# Reviewing nanobody mutations against a PilZ domain protein

The target was a PilZ domain-containing protein from an unclassified member of the Acidobacteriota, and the binder was a 122-residue nanobody (VHH).

Target sequence: MVPGKTTSRPATSPSRRLTSRVPTPGDVWVYWRCHGREDVSRVRDMSMGGLFIETSEPKDEGVRARLDFLVQEGQIRADAEVRHASSGIGLGLKFTALSEQDRPKLAALLTRLRAARNSH

Starting nanobody: EVQLQASGGGFVQPGGSLRLSCAASGANHNQSVNGWFRQAPGKEREFVSAILNPGGYTHYYADSVKGRFTISRDNSKNTVYLQMNSLRAEDTATYYCAWVQKKGIYRLKFYWGQGTQVTVSS

The site lay mainly on strands, where the target's Trp29, Tyr31 and Val40 sat among charged residues such as Glu38, Asp39 and Arg42. It extended to loop residues from Leu70 to Gln75 and to Lys105 in a helix. The nanobody met this surface with its framework as well as its CDR loops. Numbering is sequential along each chain and follows no antibody scheme.

All structures and binding outcomes here were computed, and none was measured. Each mutant was made from, and compared with, the best design up to that point, called the parent sequence.

## Y106N

Tyr106, in the binder's CDR3, rested against the target's Glu54 and Ile89. With asparagine there, binding was predicted to be weaker than the parent's. The mutant could not be placed reliably on the target, so its contacts were unknown. Losing the ring may have mattered in this starting sequence, but that remained a guess.

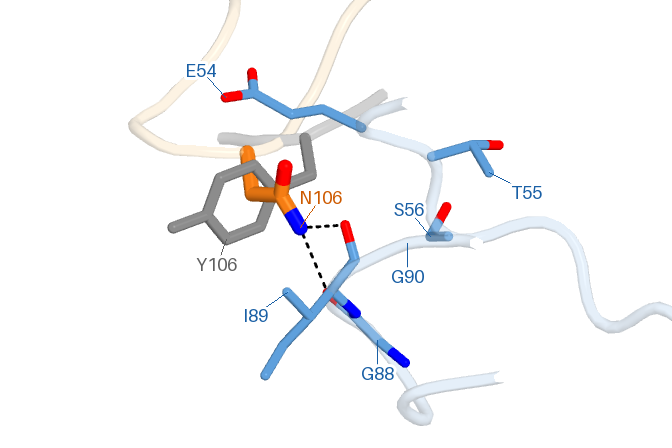
Y106N near the target's Glu54 and Ile89, with the old side chain in gray, the new one in orange and target residues in blue. Dashes in these pictures mark polar contacts in a single prediction; some don't hold up in repeat predictions, and the text doesn't count them.

## L108I

Leu108 in CDR3 lay against the target's Trp29. The isoleucine mutant was expected to bind less avidly than the parent sequence. Again the model gave no trustworthy arrangement. Isoleucine branches closer to the backbone than leucine and may have fitted the loop poorly, though there were no contacts to confirm it.

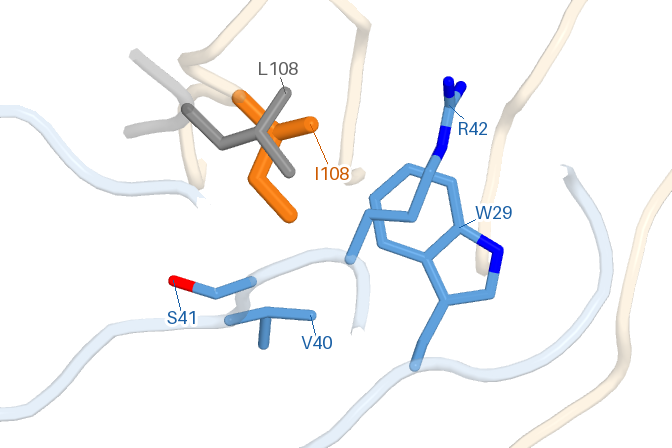
L108I beside the target's Trp29, Val40 and Arg42.

## L108E

The same leucine, next to the target's Trp29, was changed to glutamate. This mutant was predicted to bind more readily, and it became the parent sequence. Glu108 still leaned on Trp29, so the contacts did not explain the gain directly. A plausible reason was that its methylene groups covered the ring while its negative charge complemented the target's nearby Arg42.

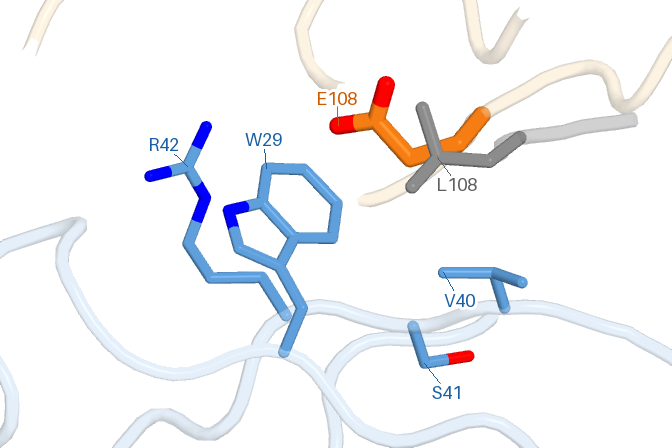
L108E with the target's Trp29, Val40 and Arg42.

## F110L

In the new parent, Phe110 of CDR3 touched the target's Val40. Replacing it with leucine raised the predicted affinity, and the mutation was carried forward alongside L108E. Leu110 lay along the target's Glu38, Asp39 and Val40. The smaller, more flexible side chain probably settled against this strand better than a rigid ring could.

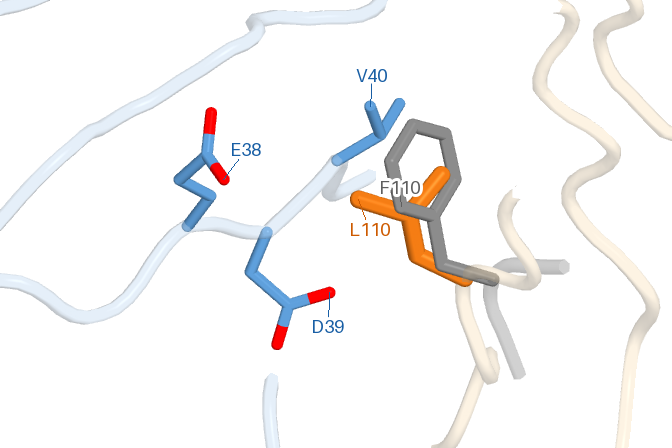
F110L along the target's Glu38, Asp39 and Val40.

## S32L

Ser32 in CDR1 had no consistent contact with the target. The leucine mutant was modelled as binding about as readily as the parent and was not kept. Leu32 reached the target's Trp29, and the binder's Lys102 no longer sat near the similarly charged Arg42 of the target. Both changes looked favorable, yet they brought no clear benefit.

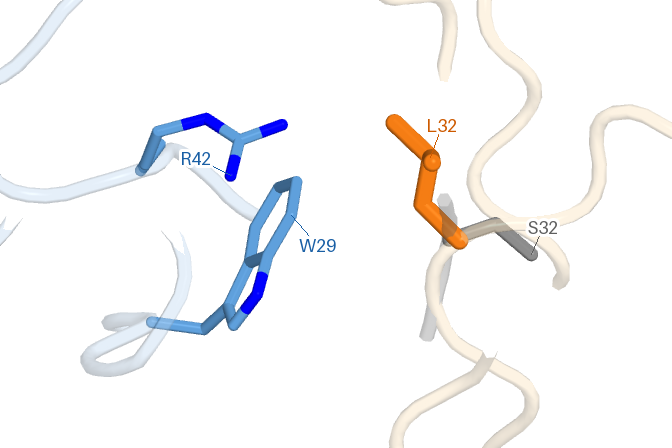
S32L near the target's Trp29 and Arg42.

## R107K

Arg107 in CDR3 rested on the target's Ser56. With lysine in its place, predicted engagement was comparable to the parent's, and arginine stayed. Lys107 only grazed Ser56. The charge was preserved, and close packing on the serine seemed to be worth little.

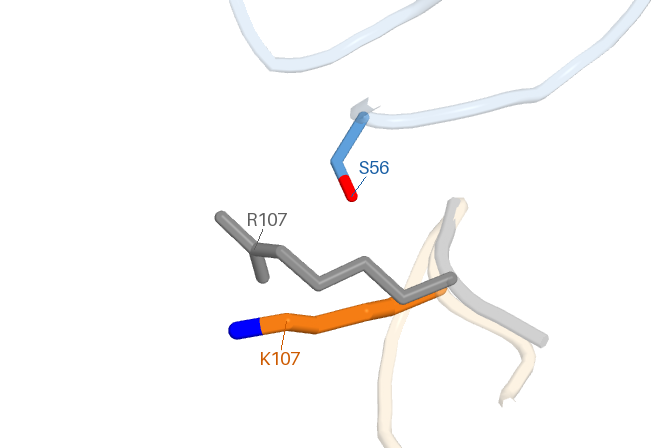
R107K next to the target's Ser56.

## L110E

The binder's Leu110 covered the target strand from Glu38 to Val40. For the glutamate mutant, binding was expected to be weaker than the parent's. Glu110 hydrogen-bonded to the backbone of Val40, but it also pressed a negative charge against Asp39, and the binder's Trp112 lost its contact with Glu38. Repulsion from this acidic stretch probably outweighed the new bond.

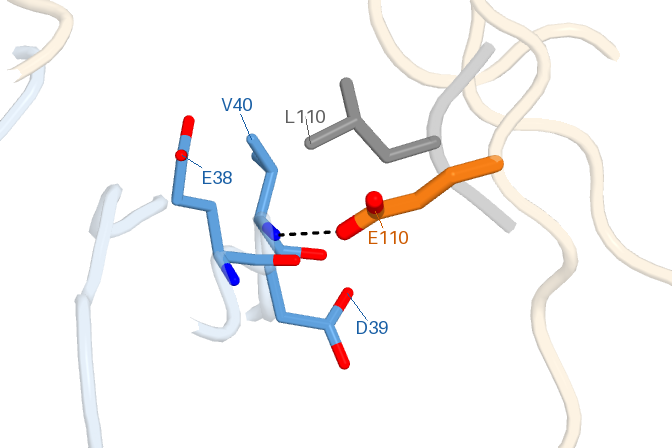
L110E against the target's Glu38, Asp39 and Val40.

## Y106V

The binder's Tyr106, still on the target's Glu54 and Ile89, was changed to valine. The mutant was predicted to bind about as well as the parent, which was retained. Val106 made no lasting contact, and the binder's Lys102 was no longer close to the target's Arg42. Either that relief offset the lost packing, or the ring contributed little in this parent.

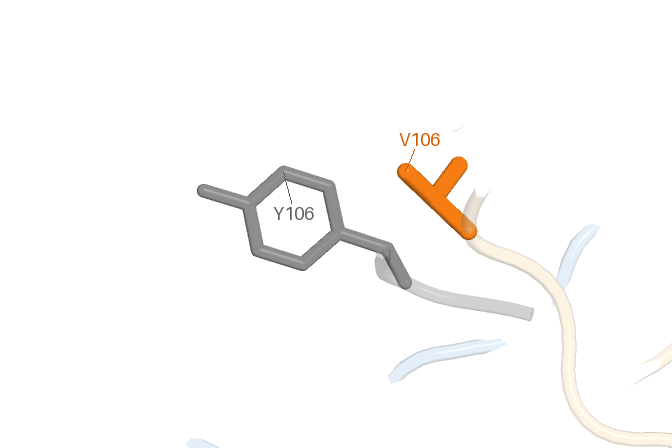
Y106V, with the old binder laid onto the new pose and no target residue close enough to draw.

## Q31P

Gln31 in the binder's CDR1 did not regularly touch the target. With proline there, the nanobody was predicted to bind as before, and the parent stood. Pro31 was also out of contact. Proline restricts the backbone, but this part of the loop apparently tolerated it.

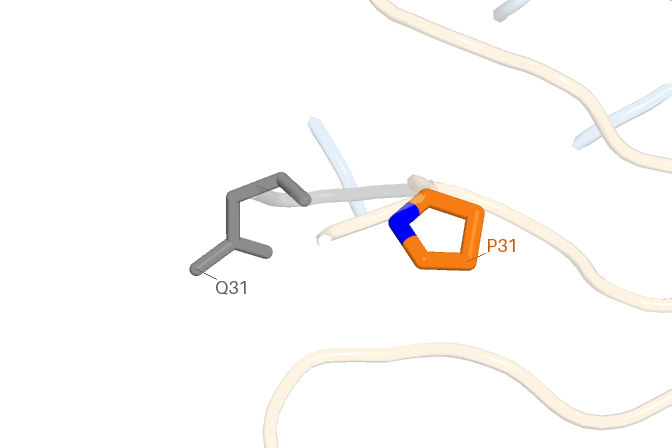
Q31P, with the old binder superposed on the new pose and no target residue within drawing range.

## Y106S

Serine was substituted for the binder's Tyr106, which lay on the target's Glu54 and Ile89. Computed affinity was neither raised nor lowered, so the parent was unchanged. Ser106 just brushed Glu54. Together with the valine mutant, this suggested that the ring was dispensable in this parent. The asparagine mutant had been made before L108E/F110L, so it was not directly comparable.

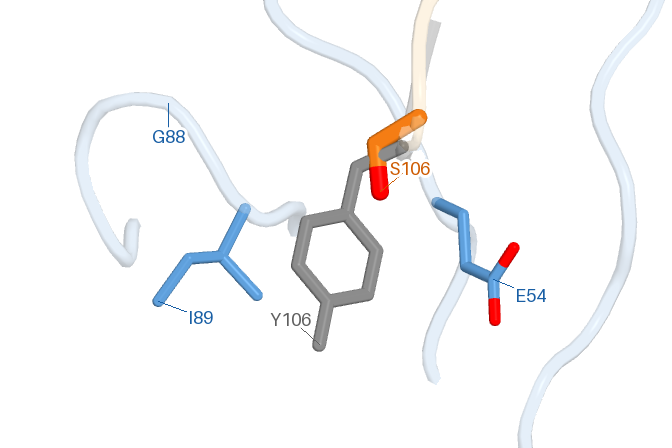
Y106S near the target's Glu54, Gly88 and Ile89.

## R107V

The binder's Arg107, which touched the target's Ser56, was replaced by valine. The mutant was expected to associate as readily as the parent and was not adopted. Val107 made only a glancing contact with Ser56, and the neighboring Tyr106 came off the target's Glu54. Neither length nor positive charge appeared necessary at position 107.

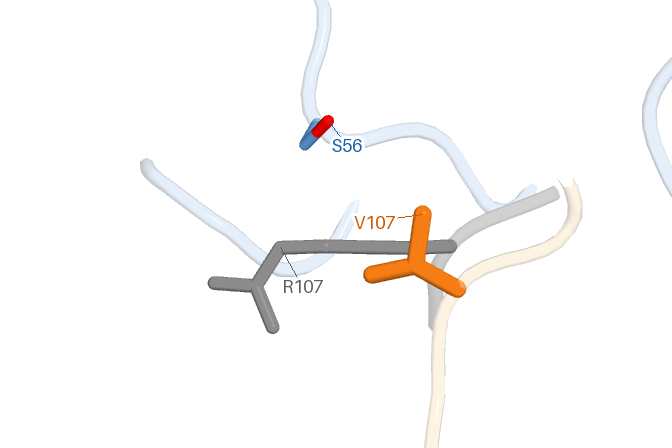
R107V beside the target's Ser56.

## L110Y

Tyrosine replaced the binder's Leu110 over the target's Glu38, Asp39 and Val40. Predicted engagement was sharply reduced relative to the parent. Tyr110 found no stable contact, and the nanobody shifted on the target. Its Glu44 lost the salt bridges to the target's Arg33 and Arg66, and its Tyr106 left the target's Ile89. A bulkier, hydroxyl-bearing ring probably could not fit where leucine had already outperformed phenylalanine.

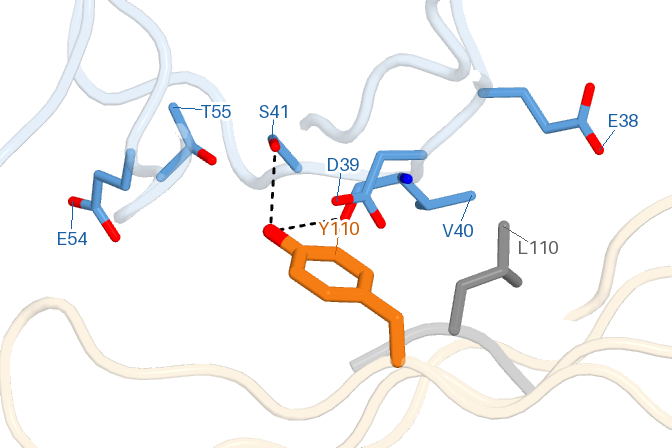
L110Y with the target's Glu38 to Ser41, Glu54 and Thr55.

## Y106K

The binder's Tyr106, adjoining the target's Glu54 and Ile89, was changed to lysine. Binding was expected to be on par with the parent's, and tyrosine was kept. Lys106 formed a salt bridge with Glu54 in place of the ring's packing. Ion pairs at the edge of an interface compete with water, which may explain why this one brought no advantage.

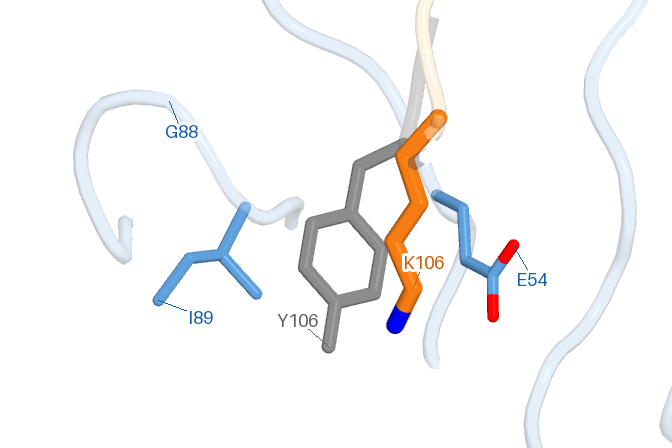
Y106K near the target's Glu54, Gly88 and Ile89.

## I105H

Ile105 in the binder's CDR3 had no persistent partner on the target. The histidine mutant was predicted to bind about as avidly as the parent and was set aside. His105 had no such partner either, so the side chain at this position probably had little bearing on the interface.

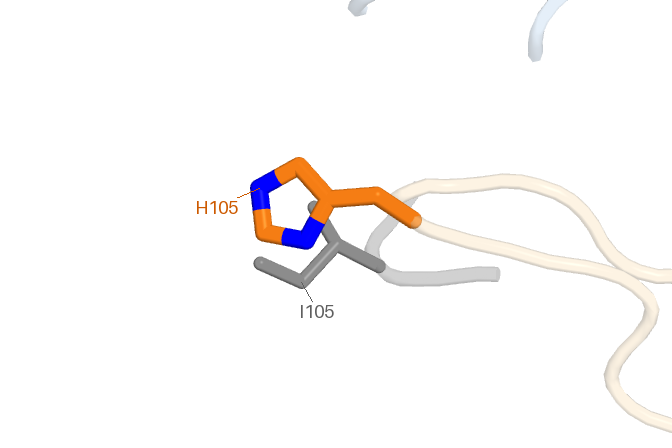
I105H, with no target residue near enough to be drawn.

## R107E

Glutamate reversed the charge of the binder's Arg107, beside the target's Ser56. The mutant was predicted to bind less readily than the parent. It adopted a different pose, in which Glu107 did not hold contact with the target. Since valine had been tolerated, the likely problem was the added negative charge, perhaps because it lay near the target's Glu54 or the binder's own Glu108.

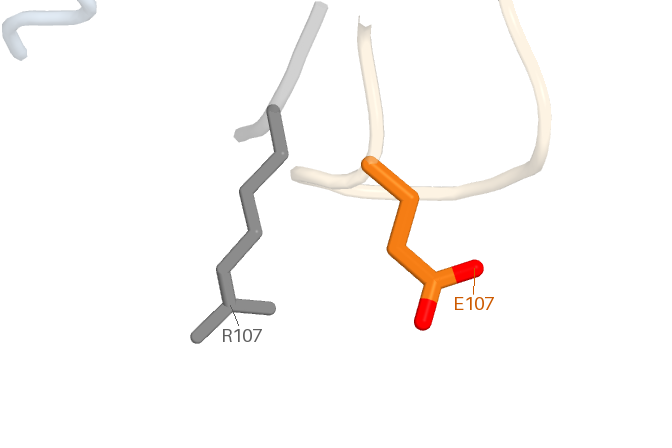
R107E, with the old binder laid onto the new pose and no target residue close enough to show.

## V100N

Val100 in CDR3 sat against the target's Val40. Asparagine left the computed affinity essentially unchanged, and the parent was retained. Asn100 hydrogen-bonded to the backbone of Val40. This looked like an even trade of nonpolar packing for a polar contact, and it showed that the strand's backbone was within reach.

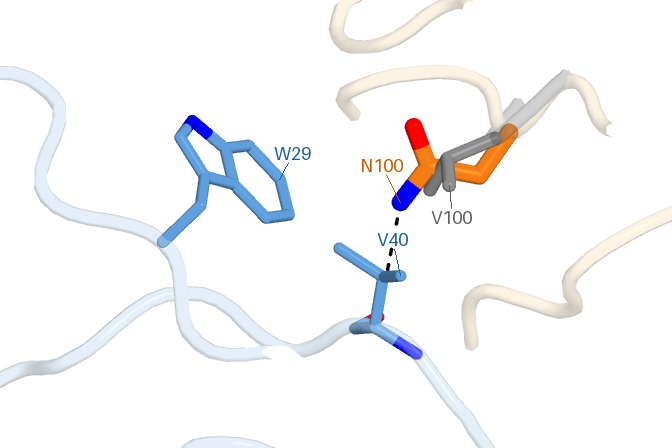
V100N near the target's Trp29 and Val40.

## V100K

Lysine was then placed at binder position 100, where valine had touched the target's Val40. This mutant was modelled as associating more readily, and it became the parent sequence. Lys100 hydrogen-bonded to the Val40 backbone and formed a salt bridge with the target's Asp39. Elsewhere, the binder's Tyr106 left the target's Glu54 and Ile89, and its Lys102 no longer lay close to the target's Arg42. The backbone bond and the separation from Arg42 had each occurred before without a gain, so the salt bridge was the likeliest cause.

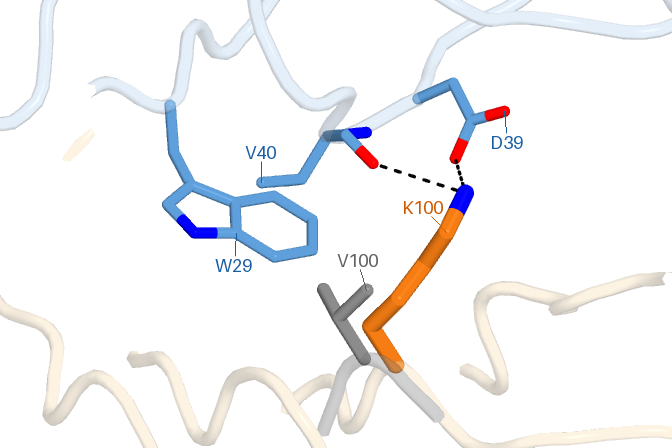
V100K with the target's Trp29, Asp39 and Val40.

## L52E

Leu52 in CDR2 lay against the target's Trp29 and Leu70. With glutamate there, predicted engagement was comparable to the parent's, and leucine stayed. Glu52 remained on Trp29 and hydrogen-bonded to it, but no longer touched Leu70, and the binder's Val33 lost contact with the target's Val40. The new bond probably just compensated for the lost packing.

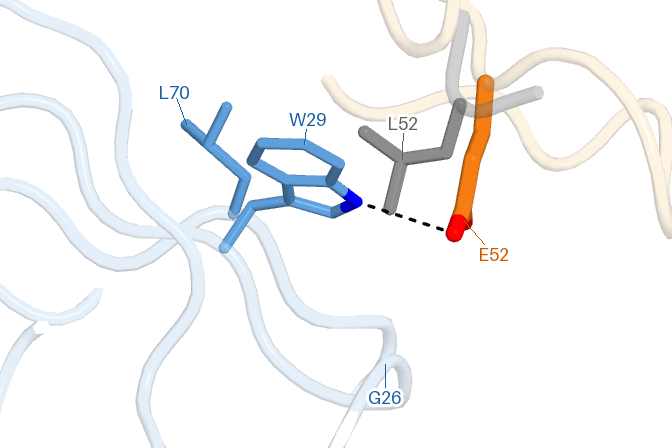
L52E near the target's Gly26, Trp29 and Leu70.

## The final design

The best design carried V100K/L108E/F110L. It was predicted to bind far better than the starting nanobody, and its interface was modelled with confidence.

Final nanobody: EVQLQASGGGFVQPGGSLRLSCAASGANHNQSVNGWFRQAPGKEREFVSAILNPGGYTHYYADSVKGRFTISRDNSKNTVYLQMNSLRAEDTATYYCAWKQKKGIYREKLYWGQGTQVTVSS

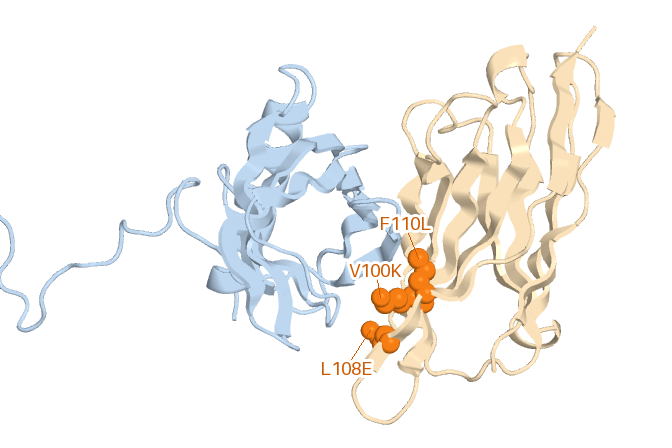
The whole final complex, with the target in pale blue, the binder in pale orange and the side chains that differ from the start as orange spheres.

## What the predictions favored

The predictions favored a CDR3 matched in charge and shape to the target's stretch from Glu38 to Arg42. Binder position 100 did best with a long, positive side chain that reached Asp39 and the Val40 backbone. Position 108 favored glutamate, which formed a salt bridge with Arg42 in the final model. Position 110 favored a medium-sized aliphatic residue over Asp39 and Val40.

The framework supplied much of the remaining interface, though none of it was mutated. The binder's Glu44 paired with the target's Arg33 and Arg66, its Arg45 with Glu38, and its Asp63 with Lys105, while Asp63 also hydrogen-bonded to Gln75. Aromatic binder residues provided packing: Phe37 on the target's Tyr31, Phe47 and Tyr60 on the Leu70 loop, and Trp112 on Glu38. From CDR1 and CDR2, Ser32, Val33 and Leu52 covered the target's Trp29.

The mutations tried at binder positions 31, 32, 52 and 105 made little predicted difference, as did those at 106 once L108E/F110L was in place. The predictions argued against glutamate at 107 or 110, against isoleucine at 108 and asparagine at 106 in the starting sequence, and most strongly against tyrosine at 110.